Biochemist: How does a binder cover a patch of leucine, phenylalanine and methionine while accommodating the polar and charged groups around it? That is the problem at this largely helical site on a transcriptional regulator from Minhovirus.

The target reads: MNKERAELLRRFWTAMDVLIEEQKTTISKVVGNNISLAKQKELNPTLDRMRLFAERLNLNFTEYLTKITNEMEKINDSKR

The starting binder, a nanobody numbered sequentially along its chain, reads: EVQLQESGGGLVQAGGSLRLSCAASGSISSFKYTGWYRQAPGKQREVVAVITSSGFQFYVDSVKGRFTISRDNAKNTVYLQMNSLKPEDTAVYYCNVVLNTPSAEEEWGKGTLVTVSS

Here is the predicted structure of the unmutated complex.
């Protein structure tokens, strides 16, 4: 995984933290296995797992993908 | 309004490769994300691969390492390179896009049939 893709993964998990907080739940309840990698922003989930994340966040998959990409776009600014 | 047209489907032997294309009538740089889905007979449509506006790619387990999603903004086209095809990959493949607008409108193609024979 190159530096650019590692940065995108960090942005993904930062966006996930926002959604987890919005749903008043915990990263443990949403992620389950490999939670240490998720907390370190290193877990690269498959779409199979992301469907589970969406379900546990009380979102349908399209809503989840839309919210995640919106939050990742907000994080795109390197000033963070 | 964006319209999507898939192409590149067909009959291929197991172990073979196909490249699907999804041509968009509007600028694909205006998409929030785009993806490929597939639907086998009698089953629900399932996501296969997604690429975000940031270029991050996601795959389902069953295709990871075999399929690659990409896009060419100059050609307004999204691709799915499908290698090491298996009979269980047989399905109608659909591309979709979610527009980068406040309403995040969703657009779907009409589908292209992929048949993988053993």

Structural biologist: Every structure and effect here comes from prediction, with no binding measurements behind it. Each mutant is compared with the current lead, the best design up to that point.

Biochemist: What does Glu106Thr do in the binder's CDR3 loop?

Structural biologist: It ranks about the same. Glutamate's hydrogen bond to target Thr62 gives way to a marginal contact, so that bond seems dispensable.

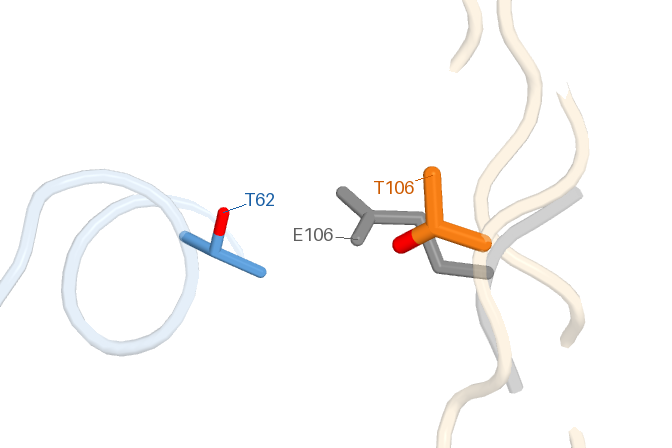
Glu106Thr beside target Thr62, with the old side chain gray, the new one orange and target residues blue. Throughout, dashed lines are the polar contacts of just the one model drawn; only those that persist from model to model count as bonds in the text.

Biochemist: And Tyr59Ile, in CDR2?

Structural biologist: It ranks lower. Tyrosine's backbone hydrogen-bonds to the backbone of target Leu47. A beta-branched residue might disturb that pairing, but the mutant cannot be placed reliably.

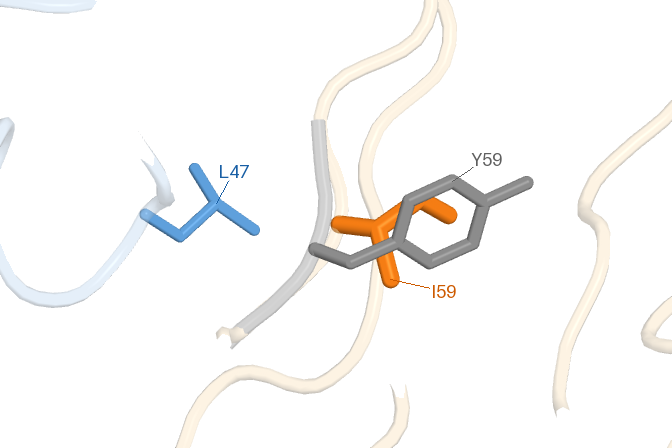
Tyr59Ile beside target Leu47.

Biochemist: What about Gln57Thr in the same loop?

Structural biologist: Expected affinity is essentially unchanged. Glutamine only grazes target Arg5, and threonine finds no steady partner.

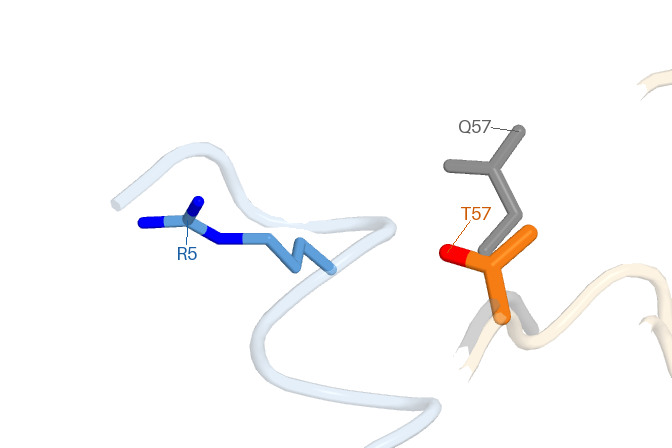
Gln57Thr beside target Arg5.

Biochemist: Val50Leu, at the start of CDR2?

Structural biologist: The ranking holds steady. Leucine keeps valine's contact with target Leu47 and also reaches Leu65, without evident benefit.

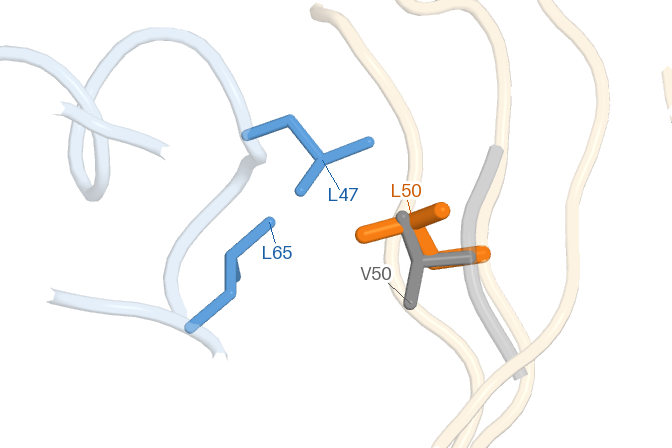
Val50Leu with target Leu47 and Leu65.

Biochemist: How does Tyr33Thr fare in CDR1?

Structural biologist: It comes out level. The ring's packing against target Leu65 and Thr69 mostly disappears, while new contacts form elsewhere with target Thr62, Thr66 and Met72, perhaps compensating.

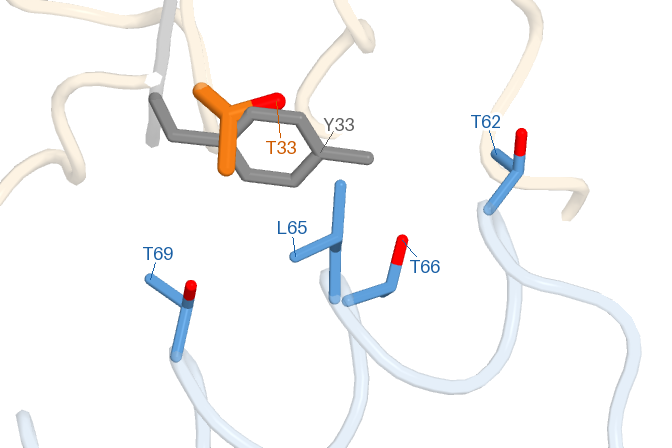
Tyr33Thr with target Thr62, Leu65, Thr66 and Thr69.

Biochemist: And Phe56Asn, in CDR2?

Structural biologist: It ranks far lower. Phenylalanine rests against target Leu8 and Leu9, which a small polar amide would probably cover poorly. The mutant's position on the target is uncertain, so its contacts are unknown.

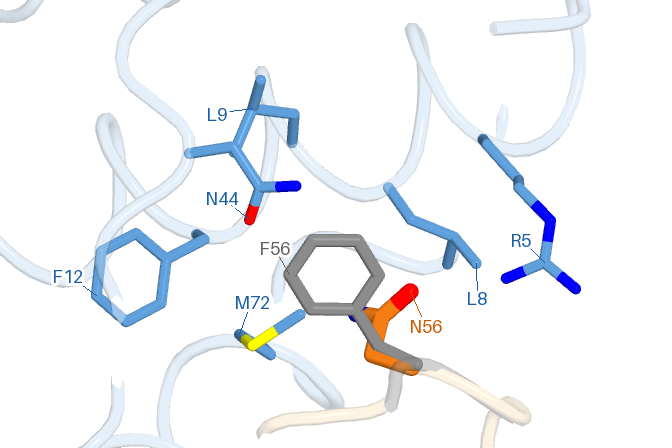
Phe56Asn laid onto the earlier design's pose, near target Leu8, Leu9, Phe12 and Met72.

Biochemist: What happens nearby with Ser54Val?

Structural biologist: This is expected to enhance affinity greatly, and it becomes the current lead. Serine only skims target Leu8 and Arg11, whereas valine lies against target Met72 and Glu73. Binder Phe56 also gains target Phe12 and Met72, so the benefit may come from how this whole stretch settles around the ring.

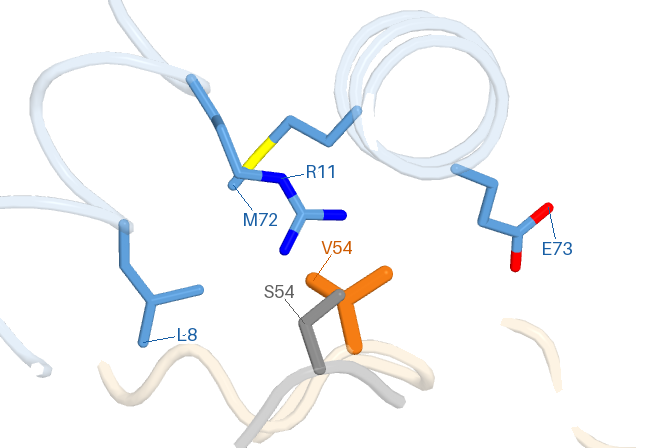
Ser54Val with target Leu8, Arg11, Met72 and Glu73.

Biochemist: With Val54 in place, what does Lys32Leu do in CDR1?

Structural biologist: It is expected to reduce affinity. Lysine hydrogen-bonds to target Asn70 and forms a salt bridge with Glu73; leucine simply leans on target Thr66 and Asn70. Binder Val50 and Val98 lose contacts too, so the cost may reflect this particular background.

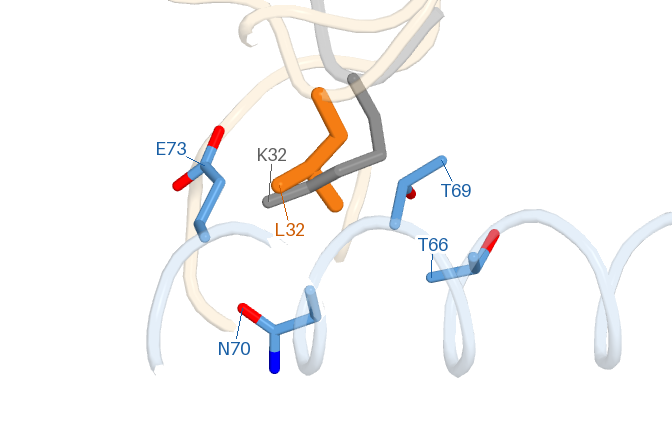
Lys32Leu with target Thr66, Thr69, Asn70 and Glu73.

Biochemist: Ala104Asn, in CDR3?

Structural biologist: It ranks alongside the current lead. Alanine has no stable contact, and asparagine reaches target Thr66 to no clear advantage.

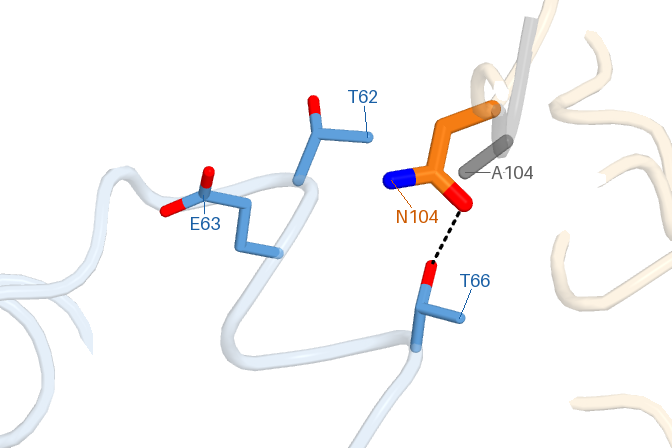
Ala104Asn with target Thr62, Glu63 and Thr66.

Biochemist: What about Tyr59Phe?

Structural biologist: Predicted affinity stays much the same, and the backbone bond to target Leu47 survives. Set beside the isoleucine result, this suggests that the ring matters more than its hydroxyl.

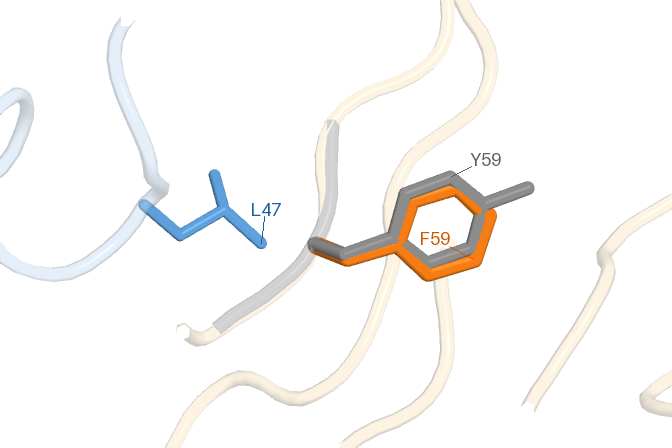
Tyr59Phe beside target Leu47.

Biochemist: And Tyr33Arg?

Structural biologist: That is expected to reduce affinity sharply. Arginine retains the contact with target Leu65 and adds a hydrogen bond to Thr66, but binder Val50, Val98 and Glu106 lose contacts. Since threonine is tolerated here, the trouble may be a long, charged side chain beside a nonpolar surface.

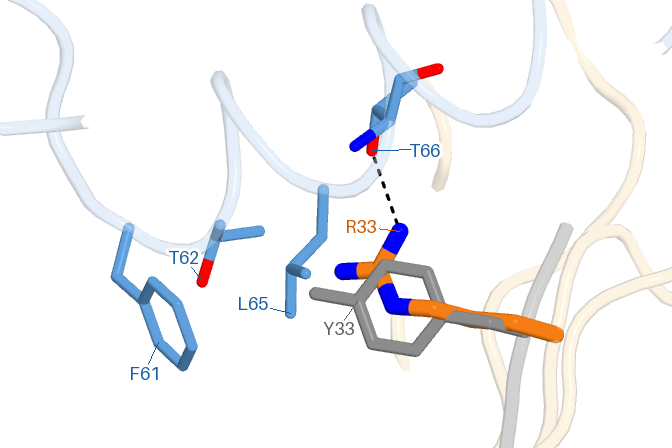
Tyr33Arg with target Phe61, Thr62, Leu65 and Thr66.

Biochemist: How does Phe56Tyr compare?

Structural biologist: It ranks lower. Tyrosine keeps target Leu8, Leu9 and Met72 and hydrogen-bonds to Asn44, but loses phenylalanine's contacts with Arg5 and Phe12. Accommodating the hydroxyl may shift the ring within the hydrophobic patch.

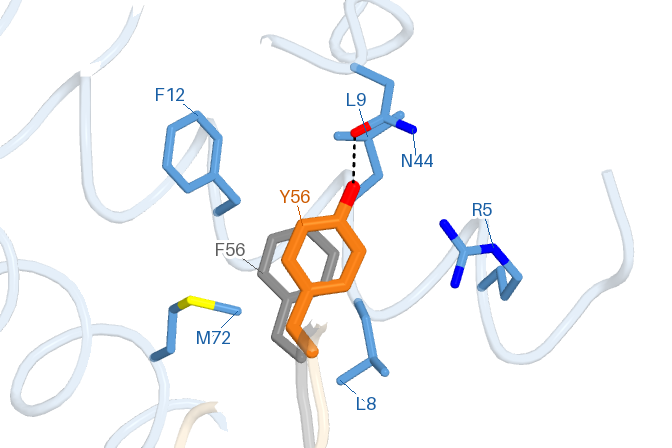
Phe56Tyr with target Leu8, Leu9, Phe12, Asn44 and Met72.

Biochemist: And Phe56Leu?

Structural biologist: It ranks higher, so Leu56 joins Val54 in the current lead. Leucine gives up target Arg5 but keeps Leu8, Leu9, Phe12 and Met72. Taken with asparagine and tyrosine, this suggests that the patch prefers a wholly nonpolar side chain, and that a compact one fits better than a ring.

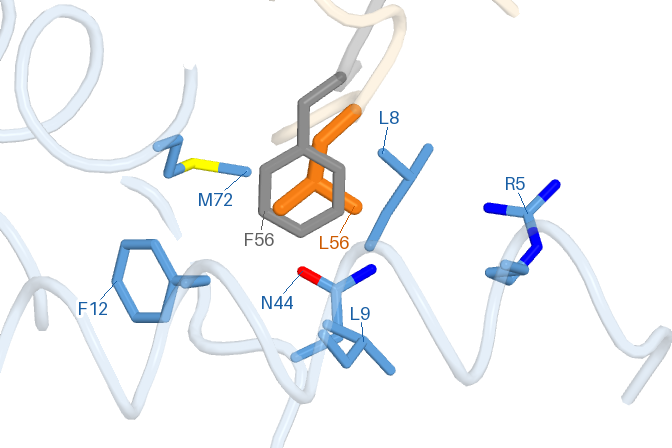
Phe56Leu with target Arg5, Leu8, Leu9, Phe12 and Met72.

Biochemist: What does Thr52His do in CDR2?

Structural biologist: The mutant ranks far lower. Threonine only brushes target Thr69, while histidine hydrogen-bonds to it and meets target Ile68. Those contacts do not explain the drop, though the ring may be too bulky here.

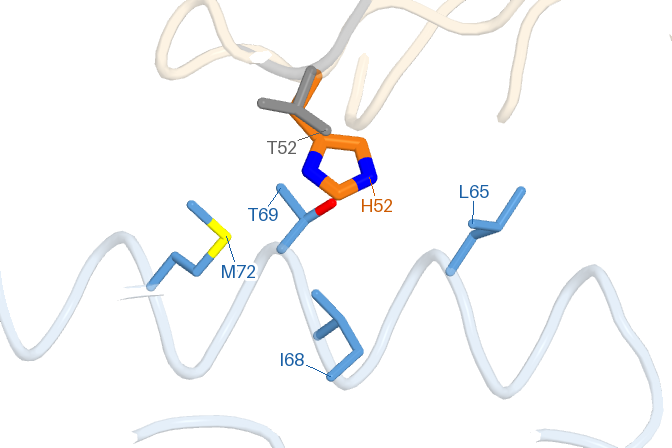
Thr52His with target Leu65, Ile68, Thr69 and Met72.

Biochemist: What about Gln57Ala?

Structural biologist: No real change in affinity is expected. In the current lead, glutamine hydrogen-bonds to target Arg5; alanine merely grazes target Asn44. As with threonine, replacing the amide seems to cost little.

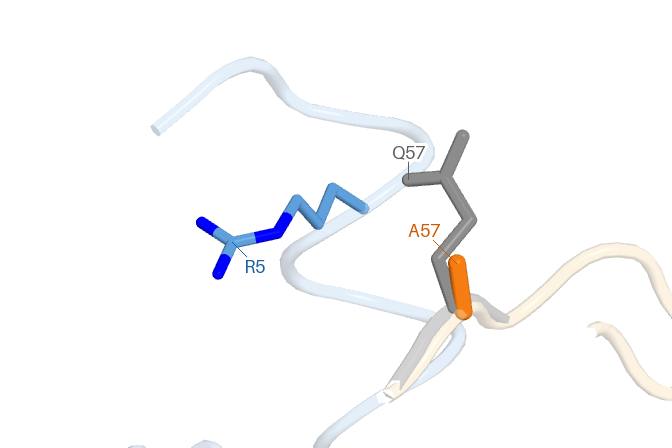
Gln57Ala beside target Arg5.

Biochemist: Gly55His, also in CDR2?

Structural biologist: It is expected to reduce affinity. Both residues make only glancing contact with target Leu8, so the interface offers no explanation. Glycine may permit a backbone turn that histidine adopts less easily.

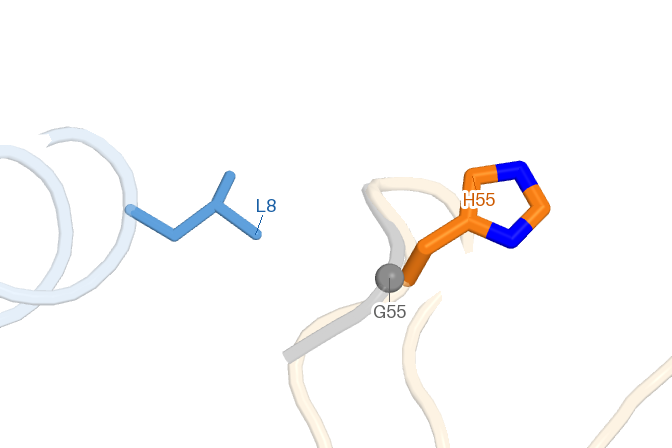
Gly55His beside target Leu8.

Biochemist: And Glu106Asp?

Structural biologist: The ranking hardly moves. The shorter acid loses the hydrogen bond to target Thr62 and has no lasting contact, again suggesting that this bond contributes little.

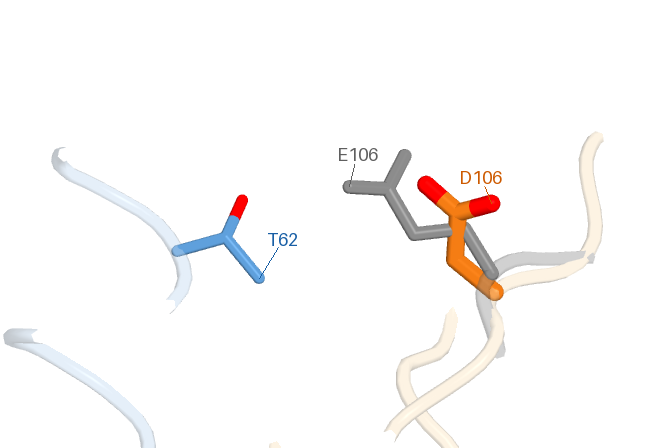
Glu106Asp beside target Thr62.

Biochemist: What if Val54Ser restores the original residue?

Structural biologist: It ranks about the same, so Val54 stays. Valine's packing against target Leu8, Met72 and Glu73 gives way to faint contacts, while binder Tyr33 and Thr52 pick up target Thr69. Valine's large advantage alongside Phe56 apparently does not carry over to Leu56.

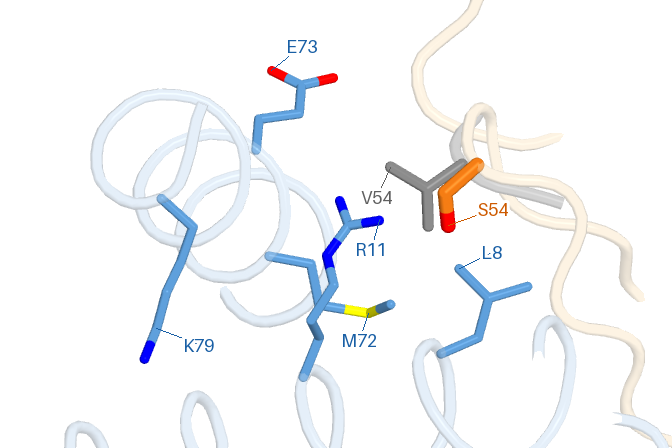
Val54Ser with target Leu8, Arg11, Met72, Glu73 and Lys79.

Biochemist: How does Lys32Leu fare with both Val54 and Leu56 present?

Structural biologist: Here it is expected to enhance affinity, and it becomes the current lead. Leucine rests against target Thr69 and Asn70, giving up lysine's hydrogen bond and salt bridge. Binder Tyr33 and Thr52 gain target Thr69, and binder Val47 regains target Phe61, although Val54 loses target Met72 and Glu73. Only binder position 56 differs from the earlier attempt, so its smaller side chain may allow a seating that suits Leu32.

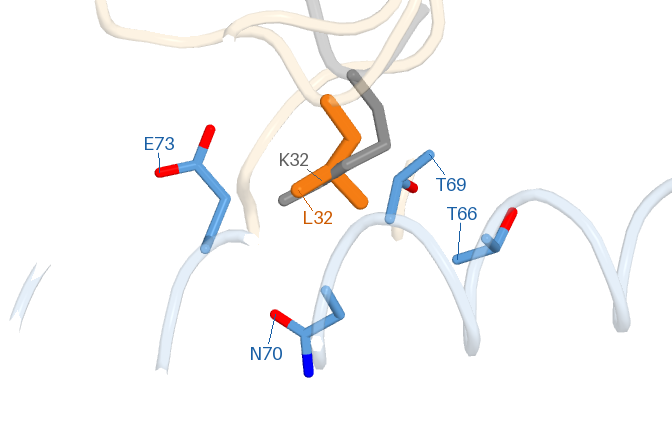
Lys32Leu with target Thr66, Thr69, Asn70 and Glu73.

Biochemist: Which design ranks highest overall?

Structural biologist: Lys32Leu + Ser54Val + Phe56Leu, which ranks far higher than the start and has a confidently predicted interface.

Its sequence is: EVQLQESGGGLVQAGGSLRLSCAASGSISSFLYTGWYRQAPGKQREVVAVITSVGLQFYVDSVKGRFTISRDNAKNTVYLQMNSLKPEDTAVYYCNVVLNTPSAEEEWGKGTLVTVSS

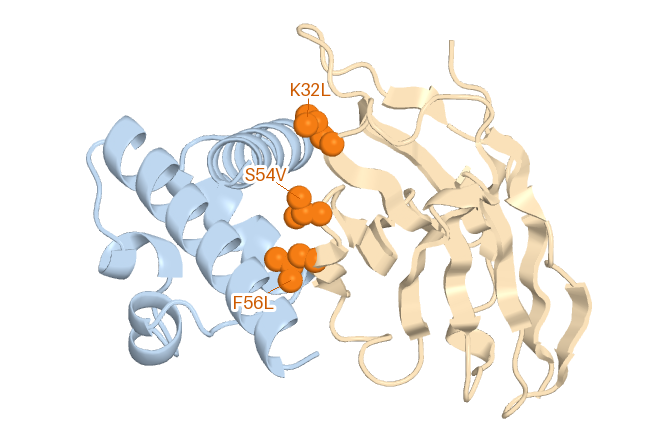
The whole final complex, target pale blue and binder pale orange, with the side chains from Lys32Leu + Ser54Val + Phe56Leu as orange spheres.

Biochemist: So what does this target want from a binder?

Structural biologist: The predictions favor an interface carried mainly by nonpolar side chains in CDR2. Binder Leu56 covers target Leu8, Leu9, Phe12 and Met72, while binder Phe58, never varied, covers target Phe12, Pro45, Leu47 and Met50. Either tyrosine or phenylalanine at binder position 59 preserves the backbone bond to target Leu47. Binder Ser53 hydrogen-bonds to target Glu73, and framework residues Val47, Val60 and Asp61 extend the footprint, though their preferences are untested.

Other choices on the binder depend on context: valine at 54 helps alongside Phe56, and leucine at 32 helps alongside Leu56. Positions 50, 57, 104 and 106 tolerate the substitutions tried. The predictions favor keeping Thr52 and Gly55 over histidine, and avoiding arginine at 33, isoleucine at 59 and polar groups at 56. They also caution against choosing a side chain for its hydrogen bond alone, since Arg33, His52 and Tyr56 each add one and still rank lower.